# A minibinder against a DUF2141 domain-containing protein

The binder covers a surface of short strands and loops on a DUF2141 domain-containing protein from Sphingomonadaceae. This surface combines exposed hydrophobic side chains, accessible backbone and several positive charges. All structures and binding changes described here are computer predictions, and none has been measured.

Target sequence: MRRLLPALIALPLLSAAAPESGVLTIDVGNVRVGKGVVHVDVCPEAKFLKEDCPWSGNARARVGETRVTVGNLPAGRYAVQAFLDENGNGKVDRGFLGIPKEGVGFSNDAKIRLGPPKFADAEFAFDGTGRTIRLNLRYFTGPSGPPAR

Starting binder, a helical protein of 94 residues: MPSVEELEEVVKKRIEENPKELADAVRKKREEYVKDENPSLEEVLKIGKELGVEEMEEIVEKFKEINPENFEENADFLLSLLILAYFAQKELAQ

Co-folded model of the target and the binder:
């Protein structure tokens, strides 16, 4: 009397798939000098233009285009703000009457006129997986971009 | 009559205190004068005169020196600077 080797059906362990978060890649164009850091903030509407934006990234500045990545970004609607931090002090330096001394830019190339754009002008959707966006820096002091070629 | 340096210090202080509030105030003031997104340089200079911005000529010259390649294309931003100077001028006049 014998028998029955049980077929071991391996139940997959319940590993809850983590909530979706992914990598936003920002190609920051019109970087005029390869000095300092390109800094980006990725902000939901409630944090837009505030100092406590929960997602950010930095990359060493490369003339022309600098790629910055921001990881662990959940699905949502965001605006990106970027600046070229030429002296590495972590903020936009300002000169005459508060004019930014360094390049600044926003997602969708949202226009900078009366100060920063509205969230609606810079906003985009992120699905929690991966996306590449582009924006360009604008300069109000010094050269308007990198030297030709 | 305040100097450009005195205006600058007031603007710097207000930016440090609450940049969003200042930007919103500038936007609201701009809406009193312009309807479109890109006022011409001529329109901006007229508005500066109507506001009575002291030292307007020096402010305009310094802005031109700062961004010589795109001065006319940045006339909308120059309007914002003139409004900032107007606010600072009013603050200093009390």
């Amino acid at each position: 009397m014998r028998r029955l080797l049980p077929a071991l059906i391996a139940l997959p362990l319940l590993s809850a798939a983590a909530p979706e978060s992914g990598v936003l890649t920002i190609d920051v164009g019109n970087v005029r000098v390869g000095k300092g850091v390109v800094h980006v903030d990725v902000c939901p509407e409630a944090k837009f233009l505030k100092e406590d934006c929960p997602w950010s990234g930095n990359a060493r500045a490369r003339v022309g285009e600098t790629r910055v990545t921001v990881g662990n970004l959940p699905a949502g609607r965001y605006a990106v703000q970027a600046f070229l931090d030429e002296n590495g002090n972590g903020k936009v330096d300002r000169g005459f009457l508060g004019i930014p001394k360094e390049g600044v830019g926003f997602s969708n190339d949202a226009k900078i006129r009366l100060g920063p754009p509205k969230f609606a002008d810079a906003e985009f959707a992120f699905d929690g997986t991966g996306r590449t966006i582009r924006l360009n820096l604008r300069y109000f002091t010094g050269p308007s971009g990198p030297p030709a070629r | 009559m305040p100097s450009v340096e005195e205006l600058e210090e007031v603007v710097k202080k207000r930016i440090e205190e609450n940049p969003k509030e200042l930007a919103d105030a500038v936007r609201k003031k701009r809406e009193e004068y312009v309807k479109d997104e890109n006022p011409s340089l001529e329109e901006v200079l007229k508005i500066g005169k109507e506001l009575g911005v002291e030292e307007m000529e020096e402010i305009v010259e310094k802005f031109k020196e700062i961004n010589p390649e795109n001065f006319e294309e940045n006339a909308d931003f120059l309007l914002s600077l003139l409004i900032l100077a107007y606010f600072a001028q009013k603050e200093l006049a009390q």

The target's Phe96, Leu97 and Ile99 form a hydrophobic patch facing binder helices 1, 4 and 5. Its Arg113 and Arg138 pair with acidic binder residues, and its stretch from Phe140 to Ser144 meets the end of helix 4 and the following turn. Each candidate adds mutations to the current lead, initially the starting binder.

## The hydrophobic patch and its edges

Let's begin with I66N. The binder's Ile66, on helix 4, packs against the target's Ile99 and Thr141 and forms a backbone hydrogen bond with Gly142. Predicted binding hardly changes, so the starting design remains the current lead. Asn66 loses Ile99 but keeps Thr141 and the backbone bond, suggesting that the Ile99 contact contributes little at this stage.

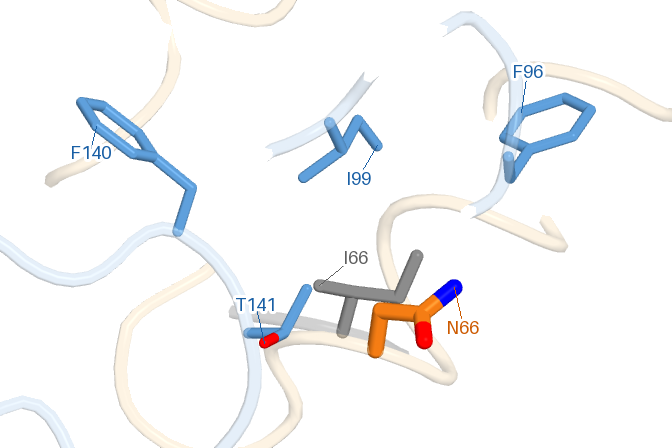
I66N beside target Phe96, Ile99, Phe140 and Thr141, with the old side chain gray, the new one orange and target residues blue. In every panel, a dashed line is a polar contact in that particular model; the discussion ignores those that don't recur across predictions.

In E8L+V26Y, the binder's Glu8 packs on target Phe96 and Leu97 and hydrogen-bonds to the Leu97 backbone, while Val26 only grazes target Leu114. With both mutations in place, the binder is predicted to bind more loosely. No reliable pose emerges. Leucine's side chain cannot hydrogen-bond, which may matter, though the bulky tyrosine could also be responsible.

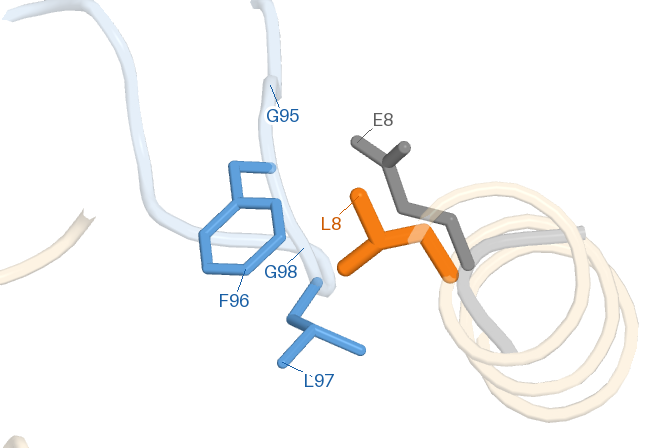
E8L, laid onto the earlier design's pose, with target Gly95, Phe96, Leu97 and Gly98.

I59F+D76S replaces the binder's Ile59, which rests on target Phe96 and Leu97, and Asp76, which forms salt bridges with target Arg113 and Arg138. For this candidate, predicted affinity declines. Its placement is uncertain, but serine removes a charge suited to the arginines, and phenylalanine may crowd the patch.

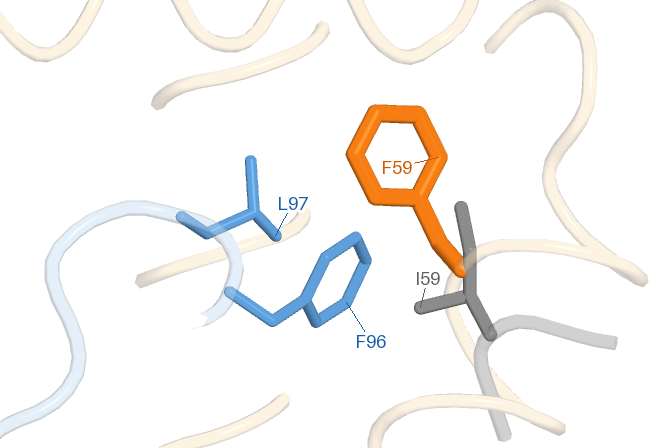
I59F with target Phe96 and Leu97.

E8Y+F77L changes the binder's Glu8 at the Leu97 backbone along with Phe77, which lies against target Ile99, Arg113 and Phe140. Carrying this pair, the modelled complex appears less stable than the current lead's. With no dependable pose, the cost cannot be traced to either mutation.

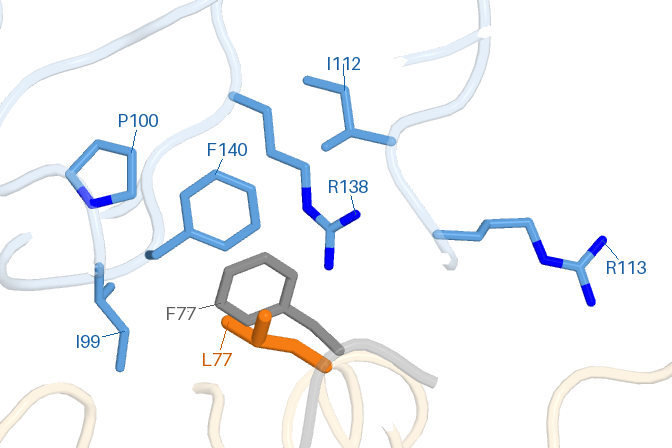
F77L with target Ile99, Pro100, Ile112, Arg113, Arg138 and Phe140.

I59K+F77H revisits the binder's Ile59 and Phe77, which together touch all three residues of the target's patch. This candidate loses predicted affinity. It too cannot be placed with confidence. A charged lysine is plausibly a poor partner for Phe96 and Leu97, but histidine's share is unknown.

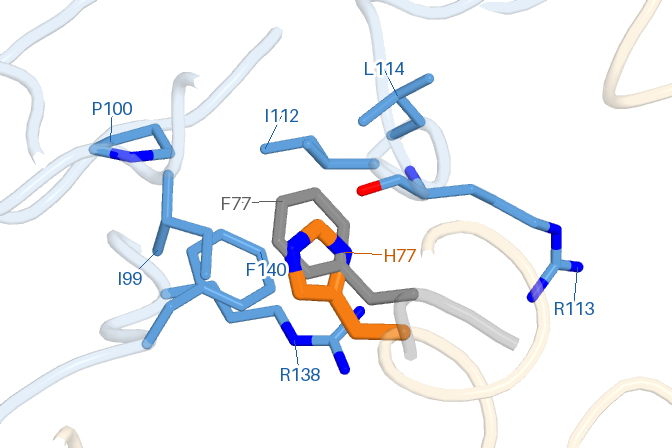
F77H with target Ile99, Pro100, Ile112, Arg113, Leu114, Arg138 and Phe140.

Next comes I66L+A85V. The binder's Ile66 touches target Ile99, Thr141 and Gly142, while Ala85 on helix 5 has no consistent contact. The pair is predicted to help binding greatly and becomes the current lead. Leu66 now packs on Phe96 and keeps the Gly142 bond, Val85 reaches Leu97, and the binder's Asn67 gains a hydrogen bond to target Ser144. Fuller coverage of the hydrophobic patch is a likely reason, although the two contributions cannot be separated.

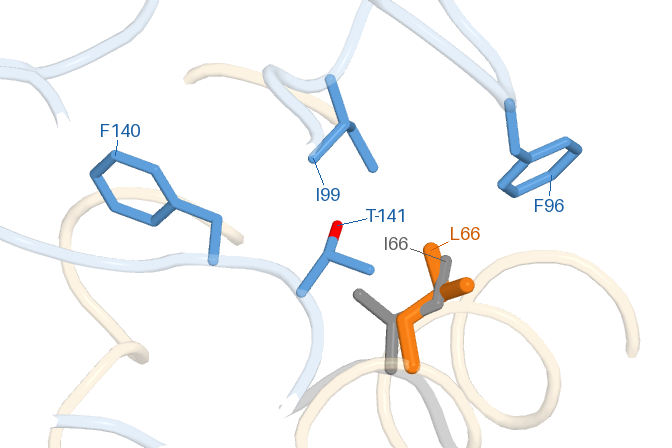
I66L with target Phe96, Ile99, Phe140 and Thr141.

E8V+K62W alters two binder residues that pack on target Phe96: Glu8, which also bonds to the Leu97 backbone, and Lys62. Once these mutations are made, the binder is expected to bind far more loosely. No trustworthy pose is available. Valine forfeits the side-chain hydrogen bond, and tryptophan may be too large beside Phe96.

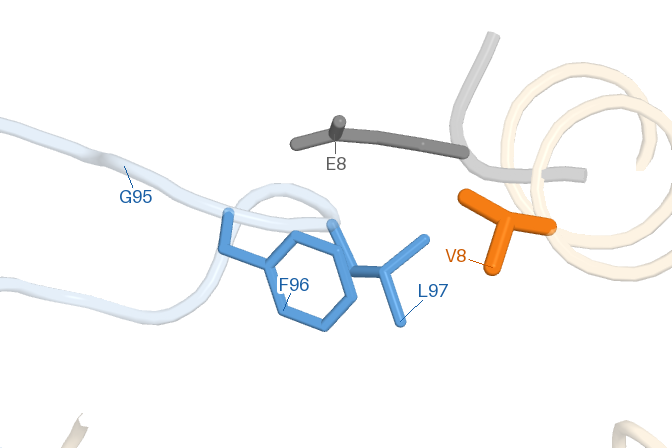
E8V with target Gly95, Phe96 and Leu97.

## Around the target's Arg138 and Phe140

L66M+N74E replaces the binder's Leu66, in contact with target Phe96 and Gly142, and Asn74, which hydrogen-bonds to target Arg138 and packs on Phe140. Computed affinity declines for this candidate. Met66 touches Phe96, Ile99 and Thr141, Glu74 forms a salt bridge with Arg138, and the binder's Glu69 bonds to target Ser144. However, the binder's Asn67 loses its hydrogen bonds to Ser144 and the Tyr139 backbone, which may outweigh those gains.

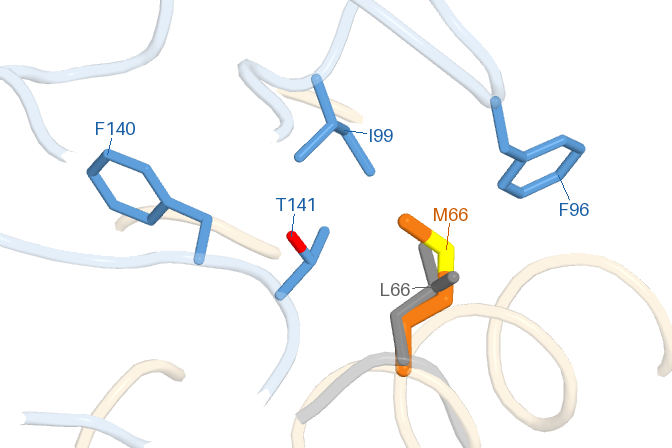
L66M with target Phe96, Ile99, Phe140 and Thr141.

F77G removes the binder ring that, in the current lead, packs on target Ile99, Arg113, Leu114 and Phe140. Carrying this single mutation, the predicted complex appears far more stable, and the candidate takes over as the current lead. Gly77 only brushes Arg113, Leu114 and Phe140, while the binder's Leu66 gains packing on Ile99 and Thr141. The vacated space may let the surfaces settle closer together. Leucine and histidine, tried only alongside other mutations, would have left much of that space filled.

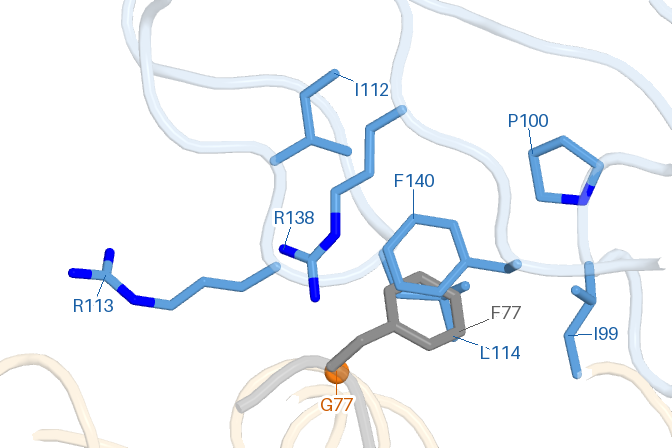
F77G with target Ile99, Pro100, Ile112, Arg113, Leu114, Arg138 and Phe140.

E8N+N74Q shortens the binder's Glu8, on target Phe96 and Leu97, and lengthens Asn74, on target Arg138 and Phe140. The candidate loses affinity in the prediction. Gln74 stays on Phe140 and trades the Arg138 bond for one to the Tyr139 backbone. Asn8 keeps the Leu97 bond but leaves Phe96, while the binder's Lys12 loses Gly95 and Gly98 and its Ile59 loses Leu97. A looser grip on the patch may explain the decline.

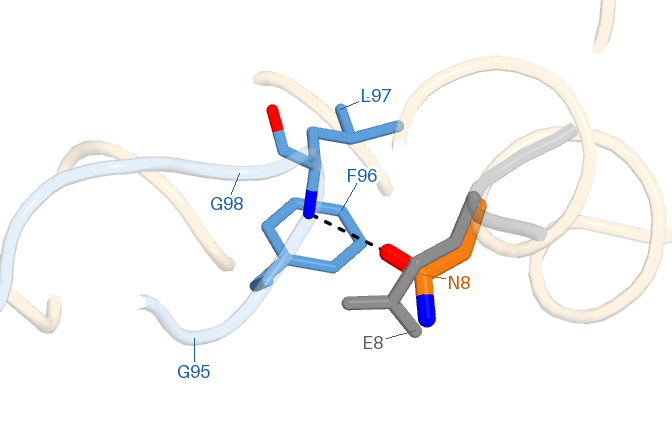
E8N with target Gly95, Phe96, Leu97 and Gly98.

Now consider N74Q+L84Q, which again changes the binder's Asn74 at Arg138 and Phe140, this time with Leu84, a residue without lasting target contact. The pair is predicted to help binding and is carried forward as the current lead. Gln74 hydrogen-bonds to both Arg138 and the Tyr139 backbone while staying on Phe140, and the binder's Ile15 picks up target Arg94. Glutamine's longer reach plausibly helps, and E8N now looks the likelier cause of the previous decline. Gln84 also lacks steady contact, but an indirect contribution remains possible.

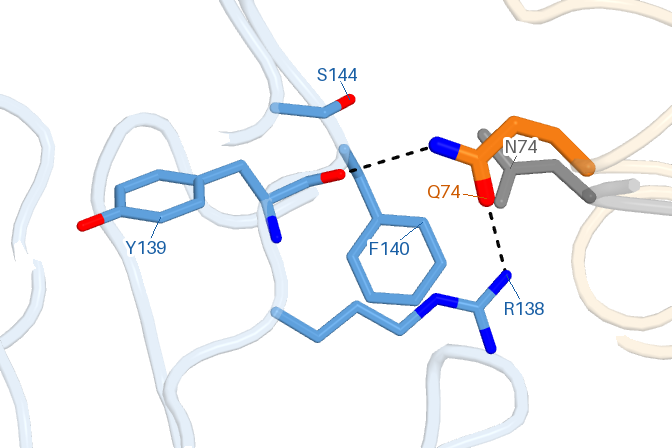
N74Q with target Arg138, Tyr139, Phe140 and Ser144.

## The target's Ile99 and the surrounding loops

In F63A+S80T, the binder's Phe63 packs on target Ile99, and Ser80 hydrogen-bonds to the target's Arg113 backbone. With this pair, predicted binding is looser. Thr80 keeps its bond and adds packing on Arg113 and Leu114, but Ala63 merely skims Phe96. Although two other polar contacts form, the binder's Asn67 and Gln74 lose their bonds to Ser144 and Arg138, and Leu66 leaves Thr141. Removing the ring may unsettle this side of the interface.

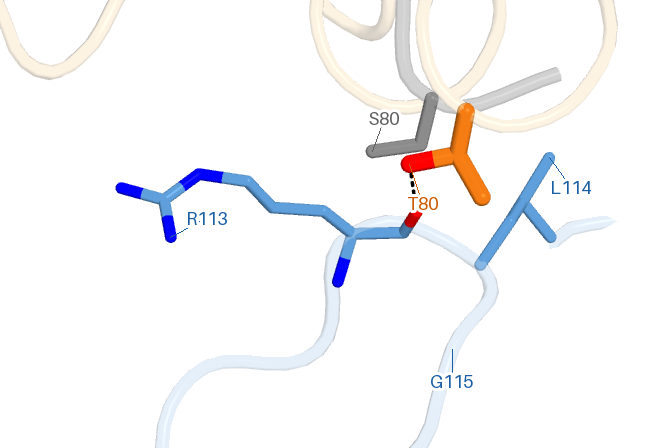
S80T with target Arg113, Leu114 and Gly115.

V11Y+N70T changes the binder's Val11, which packs on target Leu97, and Asn70, which hydrogen-bonds to target Ser144. For this candidate, modelled affinity falls sharply. Tyr11 stays on Leu97 and bonds to its backbone, but the binder's Lys12 loses Gly95, and both Lys12 and Ile15 lose Gly98. Thr70 has no stable contact. Tyrosine may wedge helix 1 away, while threonine seems unable to reach Ser144.

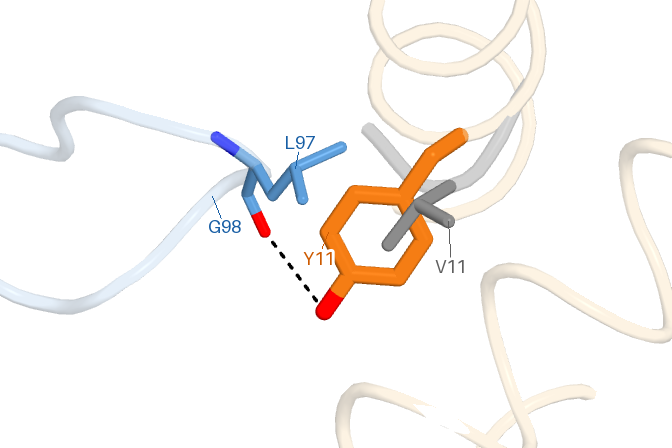
V11Y with target Leu97 and Gly98.

L66I+L81M restores isoleucine at the binder's Leu66, now on target Ile99, Thr141 and Gly142, and replaces Leu81, which spans target Leu97, Ile99 and Leu114. Carrying both, the computed complex appears far less stable than the current lead's. Ile66 touches Phe96 and Thr141 but lacks the Gly142 bond, and Met81 cedes Leu114 to the binder's Phe63. The binder's Asn67 and Asn70 both release Ser144. Isoleucine made the Gly142 bond in the starting design, so the problem probably depends on its new surroundings.

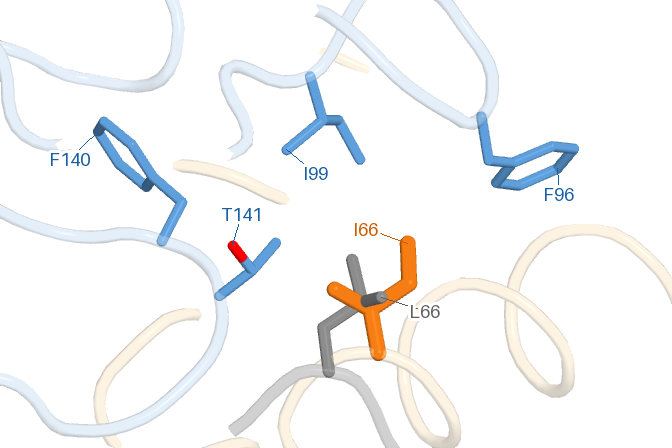
L66I with target Phe96, Ile99, Phe140 and Thr141.

F63L+N70T alters the binder's Phe63, on target Ile99, and Asn70, bonded to target Ser144. The candidate loses a great deal of predicted affinity. Leu63 packs on Phe96 instead, and Thr70 again finds no steady partner. Despite new contacts with target Leu49 and Arg113, the binder's Leu66 and Asn67 lose their bonds to Gly142 and Ser144. Weaker anchoring of this loop is a likely cause.

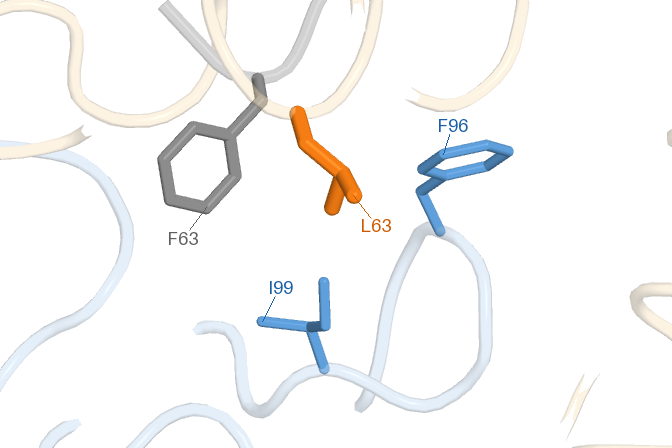
F63L with target Phe96 and Ile99.

## What the target asks of a binder

The best design carries I66L+N74Q+F77G+L84Q+A85V. It has a confidently modelled interface and is predicted to bind far better than the starting binder.

Final sequence: MPSVEELEEVVKKRIEENPKELADAVRKKREEYVKDENPSLEEVLKIGKELGVEEMEEIVEKFKELNPENFEEQADGLLSLLIQVYFAQKELAQ

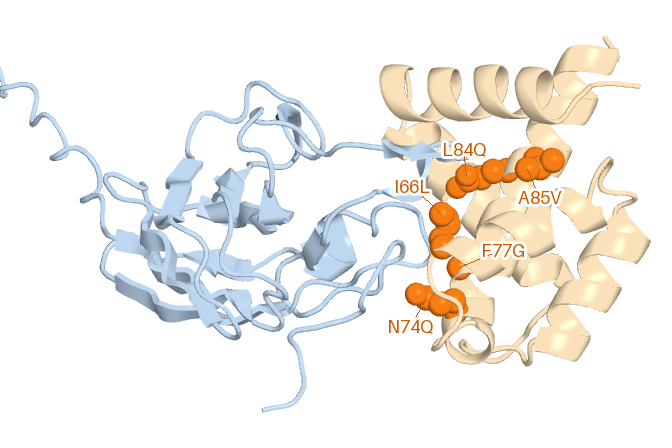
The whole final complex, with the target pale blue, the binder pale orange and side chains that differ from the start as orange spheres.

The predictions favor covering the target's Phe96, Leu97 and Ile99 with moderately sized aliphatic side chains at binder positions 11, 59, 66, 81 and 85, plus the ring of Phe63. At binder position 77 they favor leaving room, and glycine there is the only gain isolated to one mutation.

Around the patch, they favor polar groups with the right reach. The binder's Glu8 bonds to the Leu97 backbone, Ser80 to the Arg113 backbone, Asn67 and Asn70 to Ser144, and Gln74 to Arg138 and Tyr139. Acidic Glu37 and Asp76 complement the target's Arg113 and Arg138.

Changes to avoid, on the evidence of paired mutations only, include replacing Glu8 or Asn70, shrinking Phe63, adding bulk at positions 11, 59 or 62, and putting charge at 59. New contacts tend not to pay off in these models when they come at the expense of the hold on the target's Gly95–Gly98 or Gly142–Ser144 segments.